# Replacements at a nanobody's interface with a helical bacterial protein

An arginine on one of the target's helices was the most distinctive residue of the site: the starting nanobody met it with two aspartates and a backbone hydrogen bond. The target was a bacterial transcriptional activator domain-containing protein from Candidatus Sungbacteria, possibly a single domain of it.

Target sequence: MTLWHRTLSGERWATFSASKQVLMIGTELMRGQRWQELGDDEEARRSSERALELIDLTVADNRWRGKRVSLLRLRESLAEAYLNPREKPFRVLYERSLELASTGHDLDPG

Starting nanobody (VHH): QVQLVESGGGLVQPGRSLRLSCAASGYISDIDMVAWYRQAPGKQRELVASIIGDDNTFYADSVKGRFTISRDNGKNTVYLQMNSLKPEDTAVYYCNVVDDDYWGQGTQVTVSS

All structures and binding changes were computed predictions, and none was measured. A script chose the replacements, always in the binder, and applied each set to the running best. Numbering runs sequentially along each chain rather than following an antibody scheme.

## Trial 1: asparagine 56 to tyrosine, phenylalanine 58 to alanine

In the binder's CDR2 loop, Asn56 lay against target Met30 and hydrogen-bonded to Arg91, while Phe58 rested on target Arg91, Tyr94, Glu95 and Leu98. The replacements greatly decreased predicted affinity. No reliable pose emerged; losing the phenyl ring, crowding position 56, or both may have been responsible.

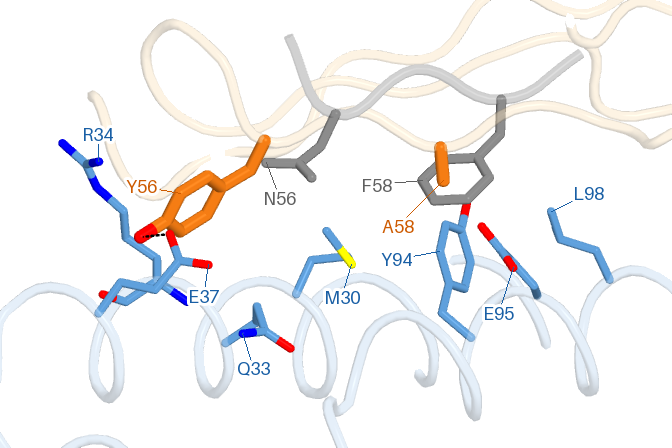
Asparagine 56 to tyrosine and phenylalanine 58 to alanine near target Met30, Tyr94 and Leu98, with old side chains gray, new ones orange and target residues blue. These views use one predicted model apiece and draw its polar contacts as dashes; some don't hold up in repeat predictions, and the text doesn't count them.

## Trial 2: phenylalanine 58 to leucine, aspartate 101 to isoleucine

Binder Phe58 covered the target helix around Leu98, and Asp101, in CDR3, formed a salt bridge with target Arg12. Predicted affinity after these replacements was sharply reduced, and the binder could not be placed confidently. Leucine may have been a poor substitute for a flat ring, though the lost charge was equally plausible as a cause.

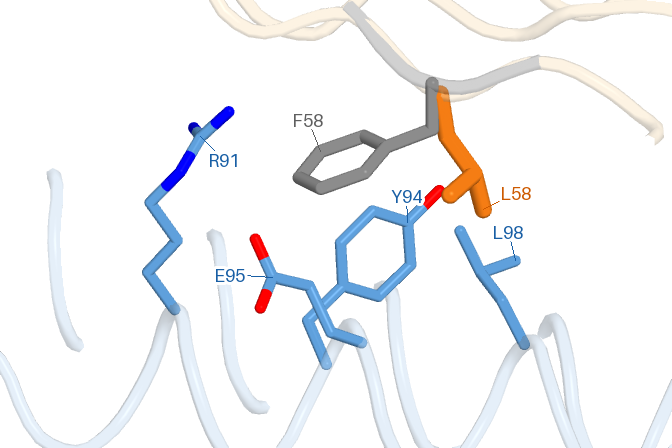
Phenylalanine 58 to leucine, overlaid on the earlier pose, near target Tyr94 and Leu98.

## Trial 3: isoleucine 52 to leucine, aspartate 101 to glycine

Ile52, in CDR2, leaned on target Met30, and binder Asp101 paired with target Arg12. With both replaced, modelled binding appeared greatly diminished. The pose was uncertain, so neither the shifted branch at 52 nor the loss of the acidic side chain could be singled out.

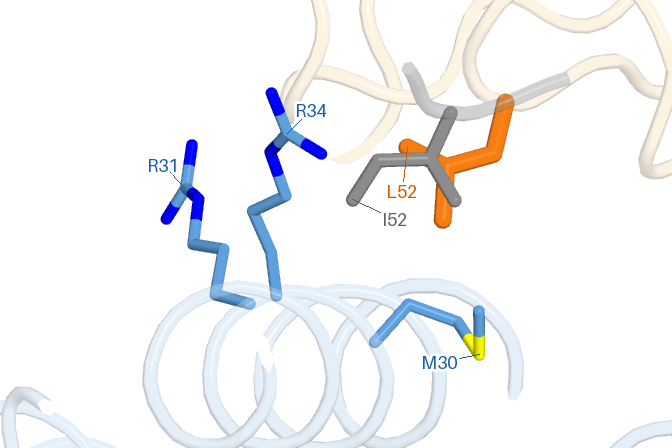
Isoleucine 52 to leucine near target Met30, Arg31 and Arg34.

## Trial 4: alanine 35 to leucine, serine 50 to isoleucine, valine 98 to methionine

Ala35 (CDR1) grazed target Leu23, and Ser50 (CDR2) hydrogen-bonded to target Tyr94. Val98 (CDR3) sat against target Leu23 and Met24, with a backbone hydrogen bond to Lys20. The replacements greatly decreased predicted affinity and left no dependable pose. Three larger side chains may have overfilled the space facing this helix.

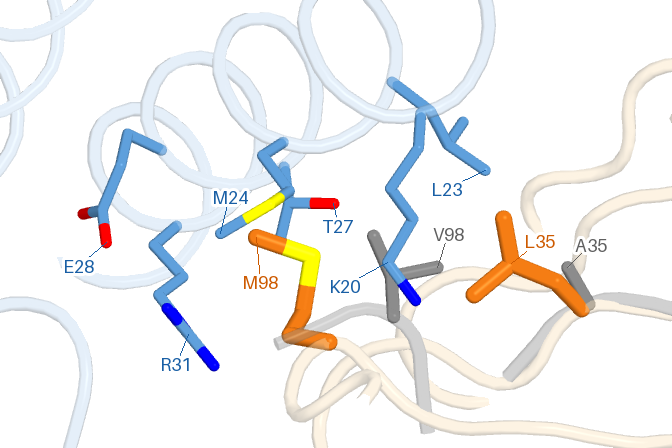
Valine 98 to methionine and alanine 35 to leucine, overlaid on the earlier pose, near target Leu23 and Met24.

## Trial 5: asparagine 96 to serine, valine 98 to threonine, aspartate 100 to asparagine

These CDR3 residues all met target Lys20, Asn96 lightly and the others through backbone hydrogen bonds. Predicted affinity afterward was essentially unchanged, and the starting design remained the running best.

Thr98 kept its backbone bond and exchanged nonpolar packing for a hydrogen bond to target Thr27, plausibly an even trade for a side chain shaped like valine. Binder Ser96 made no stable contact, Asn100 only brushed target Lys20, and binder Asp101 lost its bridge to target Arg12.

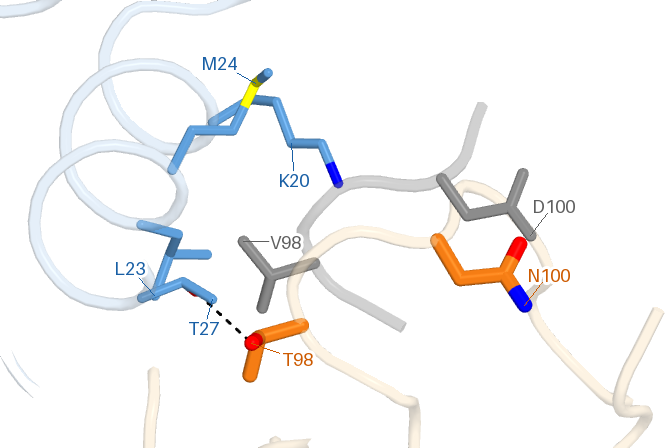
Valine 98 to threonine and aspartate 100 to asparagine near target Lys20 and Thr27.

## Trial 6: isoleucine 52 to leucine, aspartate 101 to tyrosine

Binder Ile52 and Asp101 contacted target Met30 and Arg12, respectively. With the replacements present, computed binding appeared much weaker, without a trustworthy pose. As in trial 3, leucine at 52 accompanied a loss of charge at 101, so the two explanations stayed entangled.

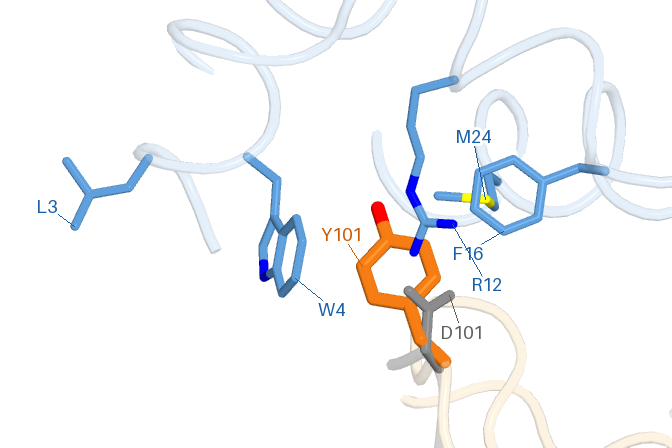
Aspartate 101 to tyrosine near target Trp4, Arg12 and Phe16.

## Trial 7: isoleucine 31 to leucine, aspartate 99 to glutamate

Ile31 (CDR1) lay against target Arg34 and Trp35, with a backbone hydrogen bond to target Arg31. Asp99 (CDR3) formed a salt bridge with that same Arg31, close to the like-charged target Glu28. The replacements increased predicted affinity and were carried forward.

Binder Leu31 kept the backbone bond and packed against both target arginines. Glu99 retained both charged neighbours and also reached target Trp4. Its extra methylene may have added packing while preserving the bridge, although neither replacement was tested alone. Binder Phe58 lost contact with target Arg91.

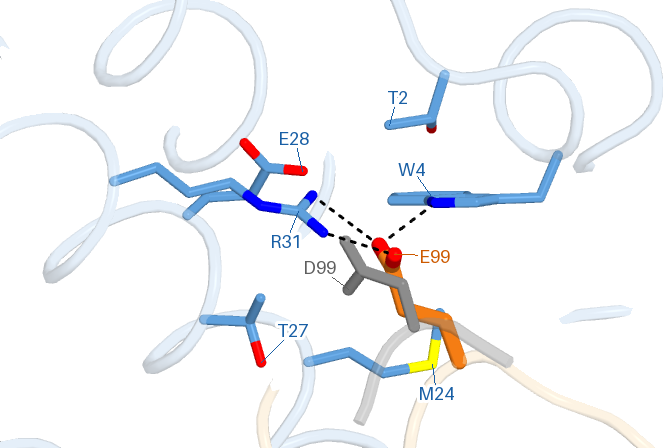
Aspartate 99 to glutamate near target Trp4, Glu28 and Arg31.

## Trial 8: methionine 33 to tryptophan, phenylalanine 58 to tyrosine

In the new running best, Met33 (CDR1) touched target Leu23 and Tyr94, and binder Phe58 touched target Leu98. Predicted affinity after the replacements was far lower, and no reliable pose was found. A rigid indole may not have fitted where flexible methionine did, or the added hydroxyl at 58 may have been poorly accommodated.

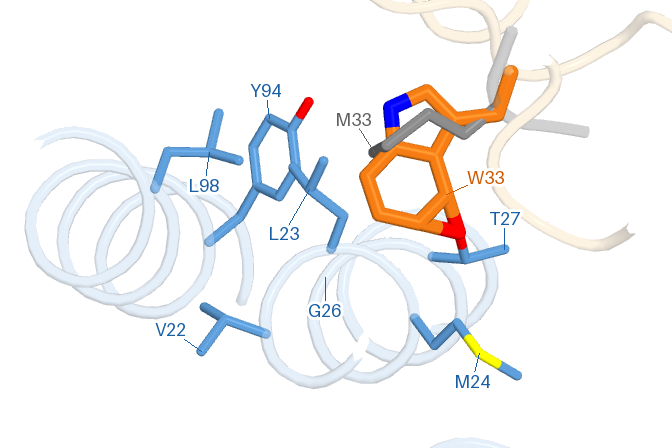
Methionine 33 to tryptophan near target Leu23, Gly26 and Tyr94.

## Trial 9: aspartate 30 to asparagine, serine 50 to leucine

Asp30 (CDR1) formed a salt bridge with target Arg34, while binder Ser50 now skimmed target Leu23. With both replaced, modelled binding appeared severely diminished, and the pose was unresolved. Crowding at 50 would agree with trial 4, though the neutralized charge could have contributed.

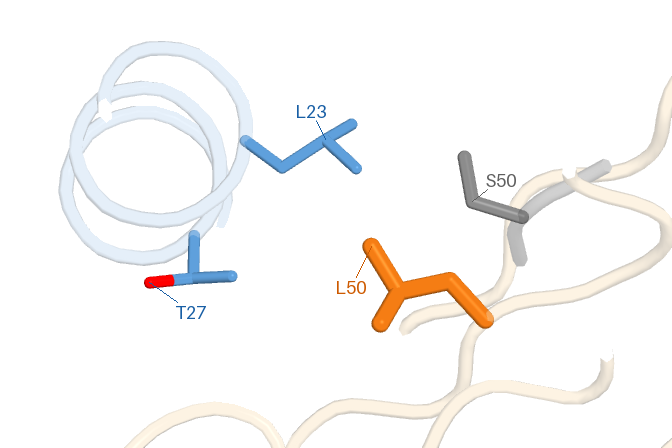
Serine 50 to leucine near target Leu23 and Thr27.

## Trial 10: serine 50 to valine, valine 98 to methionine

Binder Ser50 lightly touched target Leu23, and binder Val98 engaged target Lys20, Leu23 and Met24. The replacements sharply decreased predicted affinity, leaving no credible pose. Both positions had also grown in trial 4, again suggesting limited room around target Leu23.

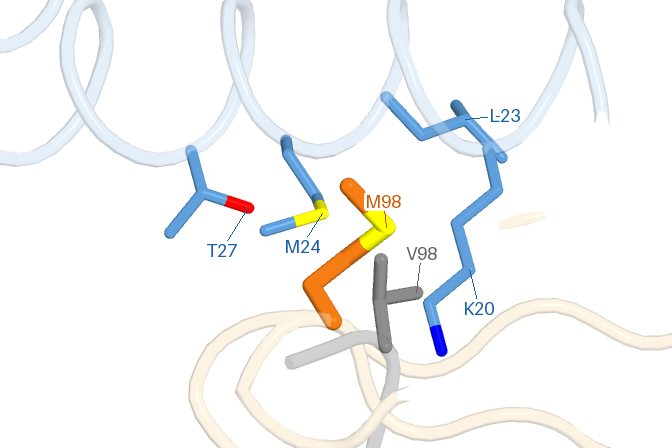
Valine 98 to methionine near target Lys20, Leu23 and Met24.

## Trial 11: aspartate 30 to asparagine, leucine 31 to glycine, asparagine 56 to serine

Binder Asp30 paired with target Arg34, Leu31 lay along target Arg31 and Arg34, and Asn56 touched target Met30. Predicted affinity afterward was about the same, and the replacements were not kept.

In the binder, Asn30 made no lasting contact, Gly31 retained only the backbone bond to target Arg31, and Ser56 grazed target Met30 and Arg91. The lost bridge and packing therefore seemed dispensable, pointing toward position 50 as the likelier problem in trial 9.

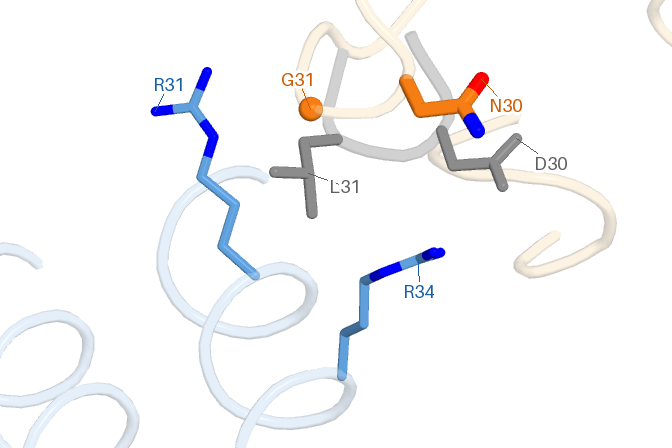
Leucine 31 to glycine and aspartate 30 to asparagine near target Arg31 and Arg34.

## Trial 12: leucine 31 to tryptophan, aspartate 101 to isoleucine

Binder Leu31 rested on target Arg31 and Arg34, and Asp101 now bridged target Arg12 and Lys20. With the replacements present, computed binding appeared greatly diminished. No pose was secure enough to distinguish excess bulk at 31 from lost charge at 101.

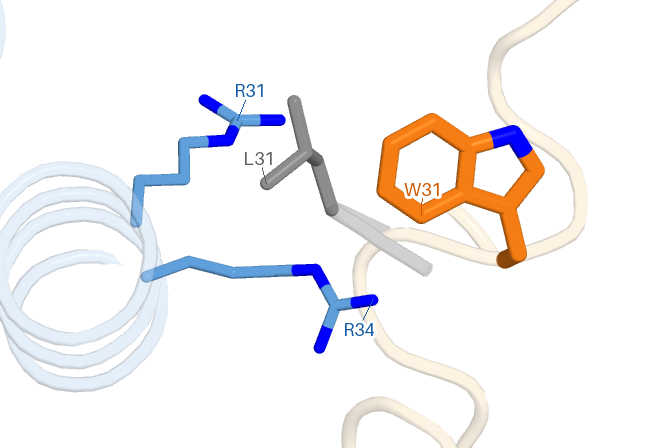
Leucine 31 to tryptophan, overlaid on the earlier pose, near target Arg31 and Arg34.

## Trial 13: aspartate 100 to glycine, aspartate 101 to glutamine

Binder Asp100 made a backbone hydrogen bond to target Lys20, and Asp101 paired with target Arg12 and Lys20. The replacements greatly decreased predicted affinity. Gly100 preserved the backbone bond, but Gln101 only brushed the two basic residues. This positive patch probably favored an acidic loop, although glycine may also have loosened CDR3.

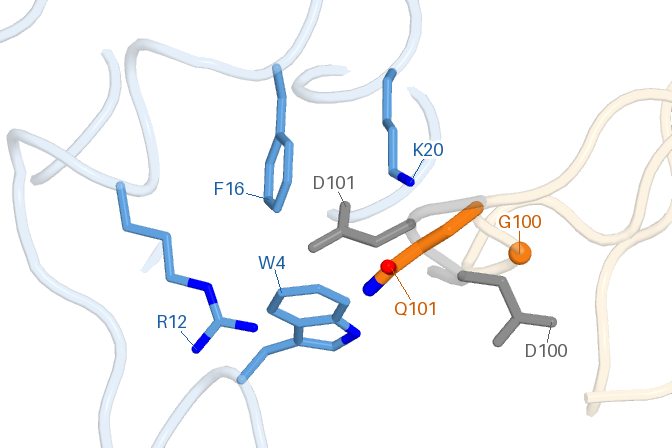
Aspartate 101 to glutamine and aspartate 100 to glycine near target Arg12 and Lys20.

## Trial 14: leucine 31 to aspartate, aspartate 32 to arginine, serine 50 to alanine

Binder Leu31 lay along target Arg31 and Arg34, Asp32 formed a salt bridge with target Arg31, and Ser50 grazed target Leu23. Predicted affinity after the replacements was improved, and all three entered the running best.

Binder Asp31 took over the bridge to target Arg31, retaining the backbone bond and packing there. Ala50 settled against target Leu23, a suitable partner for a small nonpolar group. These gains may have outweighed placing binder Arg32 beside the like-charged target Arg31. Elsewhere, framework Glu46 gained contact with target His105, while binder Val98 and Asp101 lost target Met24 and Arg12, respectively.

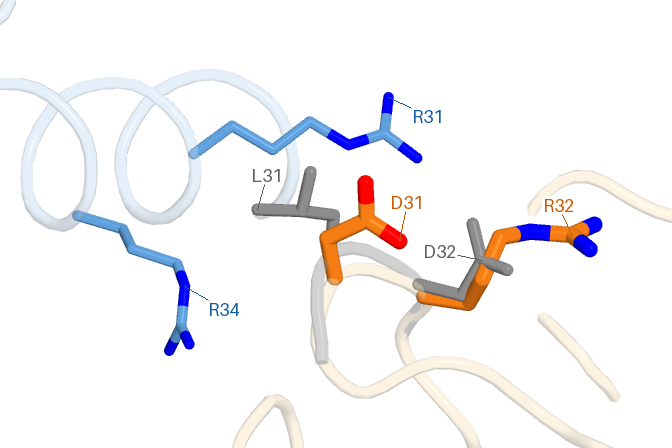
Leucine 31 to aspartate and aspartate 32 to arginine near target Arg31 and Arg34.

## Trial 15: methionine 33 to phenylalanine, valine 34 to leucine

Binder Met33 touched target Leu23 and Tyr94, whereas neighbouring Val34 had no persistent target contact. With both replaced, modelled binding appeared diminished. Leu34 stayed off the interface and Phe33 added target Gly26 and Thr27, but binder Ala50 lost its packing and Asn56 lost a backbone bond to target Tyr94. The ring may have held CDR2 away from the target.

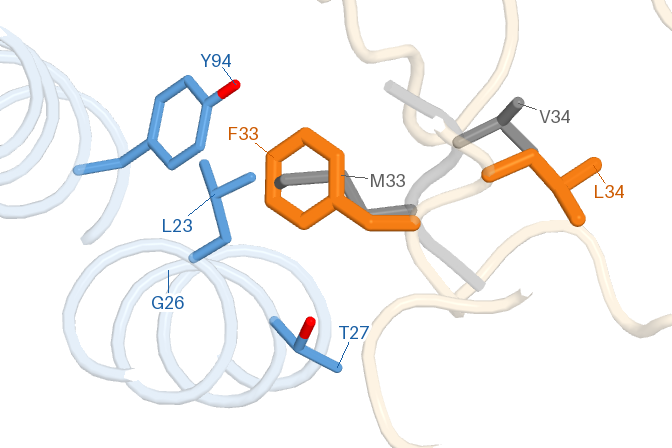
Methionine 33 to phenylalanine and valine 34 to leucine, with target Leu23, Gly26 and Tyr94.

## Trial 16: alanine 35 to valine, asparagine 56 to glycine

Binder Ala35 skimmed target Leu23. Asn56 lay against target Met30 and Tyr94, with a hydrogen bond to Arg91 and a backbone bond to Tyr94. The replacements increased predicted affinity and were carried forward.

Val35 still only skimmed Leu23, and Gly56 kept just the backbone bond. However, binder Met33 gained target Gly26 and Leu98, and framework Tyr37 hydrogen-bonded to target Ser19. Framework Glu46 left target His105, and framework Leu47 left target Ser19 and Leu23. The benefit may thus have come from a resettling of the whole interface.

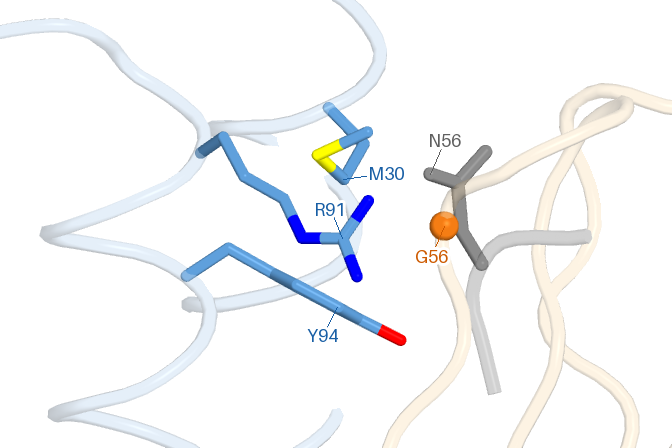
Asparagine 56 to glycine near target Met30, Arg91 and Tyr94.

## Trial 17: valine 35 to isoleucine, aspartate 55 to serine

Binder Val35 lightly touched target Leu23, and Asp55 (CDR2) made a backbone hydrogen bond to target Arg91. Predicted affinity afterward was reduced. Ile35 pressed more fully on Leu23, Ser55 kept the bond, and binder Asp101 regained a bridge to target Lys20, but framework Tyr37 lost target Ser19. Extra bulk at 35, or less negative charge near Arg91, may have outweighed the gains.

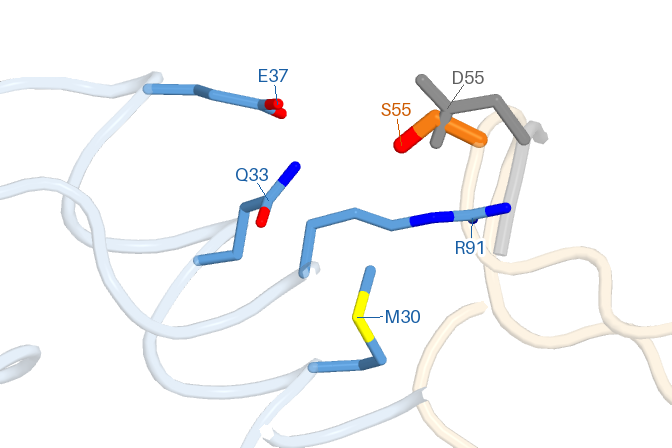
Aspartate 55 to serine near target Gln33 and Arg91.

## Trial 18: serine 29 to aspartate, alanine 50 to serine

Ser29 (CDR1) had no stable target contact, and binder Ala50 now brushed target Tyr94 and Leu98. With the replacements present, computed binding appeared diminished. Asp29 remained unengaged, and Ser50 hydrogen-bonded to target Tyr94, but framework Tyr37 again lost target Ser19. A preference for alanine would agree with trial 14, though the contacts did not settle the cause.

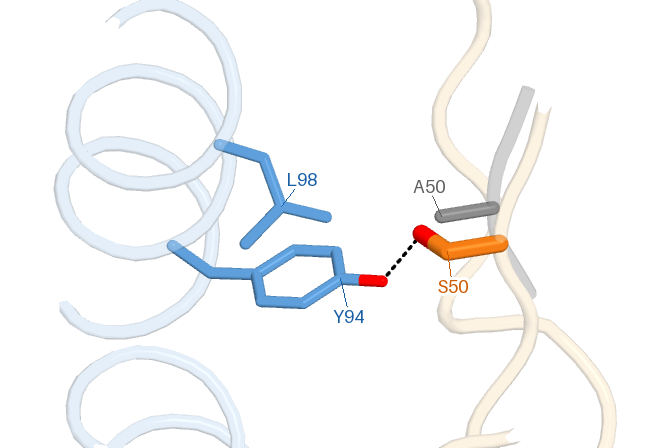
Alanine 50 to serine near target Tyr94 and Leu98.

## The final design and what the target favored

The design from trial 16 was best overall, with predicted binding far better than at the start. It carried isoleucine 31 to aspartate, aspartate 32 to arginine, alanine 35 to valine, serine 50 to alanine, asparagine 56 to glycine and aspartate 99 to glutamate, and its interface was modelled with confidence.

Final sequence: QVQLVESGGGLVQPGRSLRLSCAASGYISDDRMVVWYRQAPGKQRELVAAIIGDDGTFYADSVKGRFTISRDNGKNTVYLQMNSLKPEDTAVYYCNVVEDDYWGQGTQVTVSS

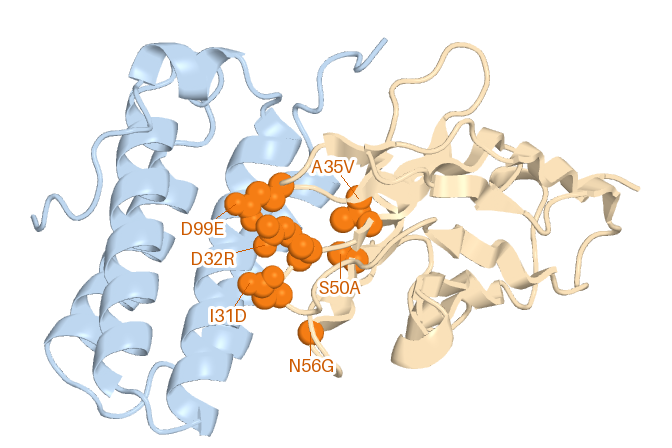
The final complex, with the target pale blue, the binder pale orange and side chains that differ from the start as orange spheres.

The predictions favored a closely fitted nonpolar core. Binder Met33 covered target Leu23, Gly26, Tyr94 and Leu98; Ile52 met target Thr27, Met30 and Tyr94; Phe58 lay on target Leu98, Glu99 and Ser102; and Val98, where threonine also seemed tolerated, met target Leu23 and Met24. Small residues suited the binder positions nearby: valine at 35, alanine at 50 and glycine at 56. Backbone hydrogen bonds tied binder residues 55 to 57 to target Arg91 and Tyr94.

Around that core, the predictions favored acidic side chains at binder positions 31 and 99, both paired with target Arg31. They also favored keeping binder Asp101: every variant lacking it fared far worse, although its salt bridges were absent from the final interface and so did not fully explain this.

Because replacements always came in groups, these preferences remained inferences. On that evidence, the predictions argued against aromatic rings at binder position 33, anything larger than valine at 35, branched side chains at 50, methionine at 98, and disturbing Ile52 or Phe58.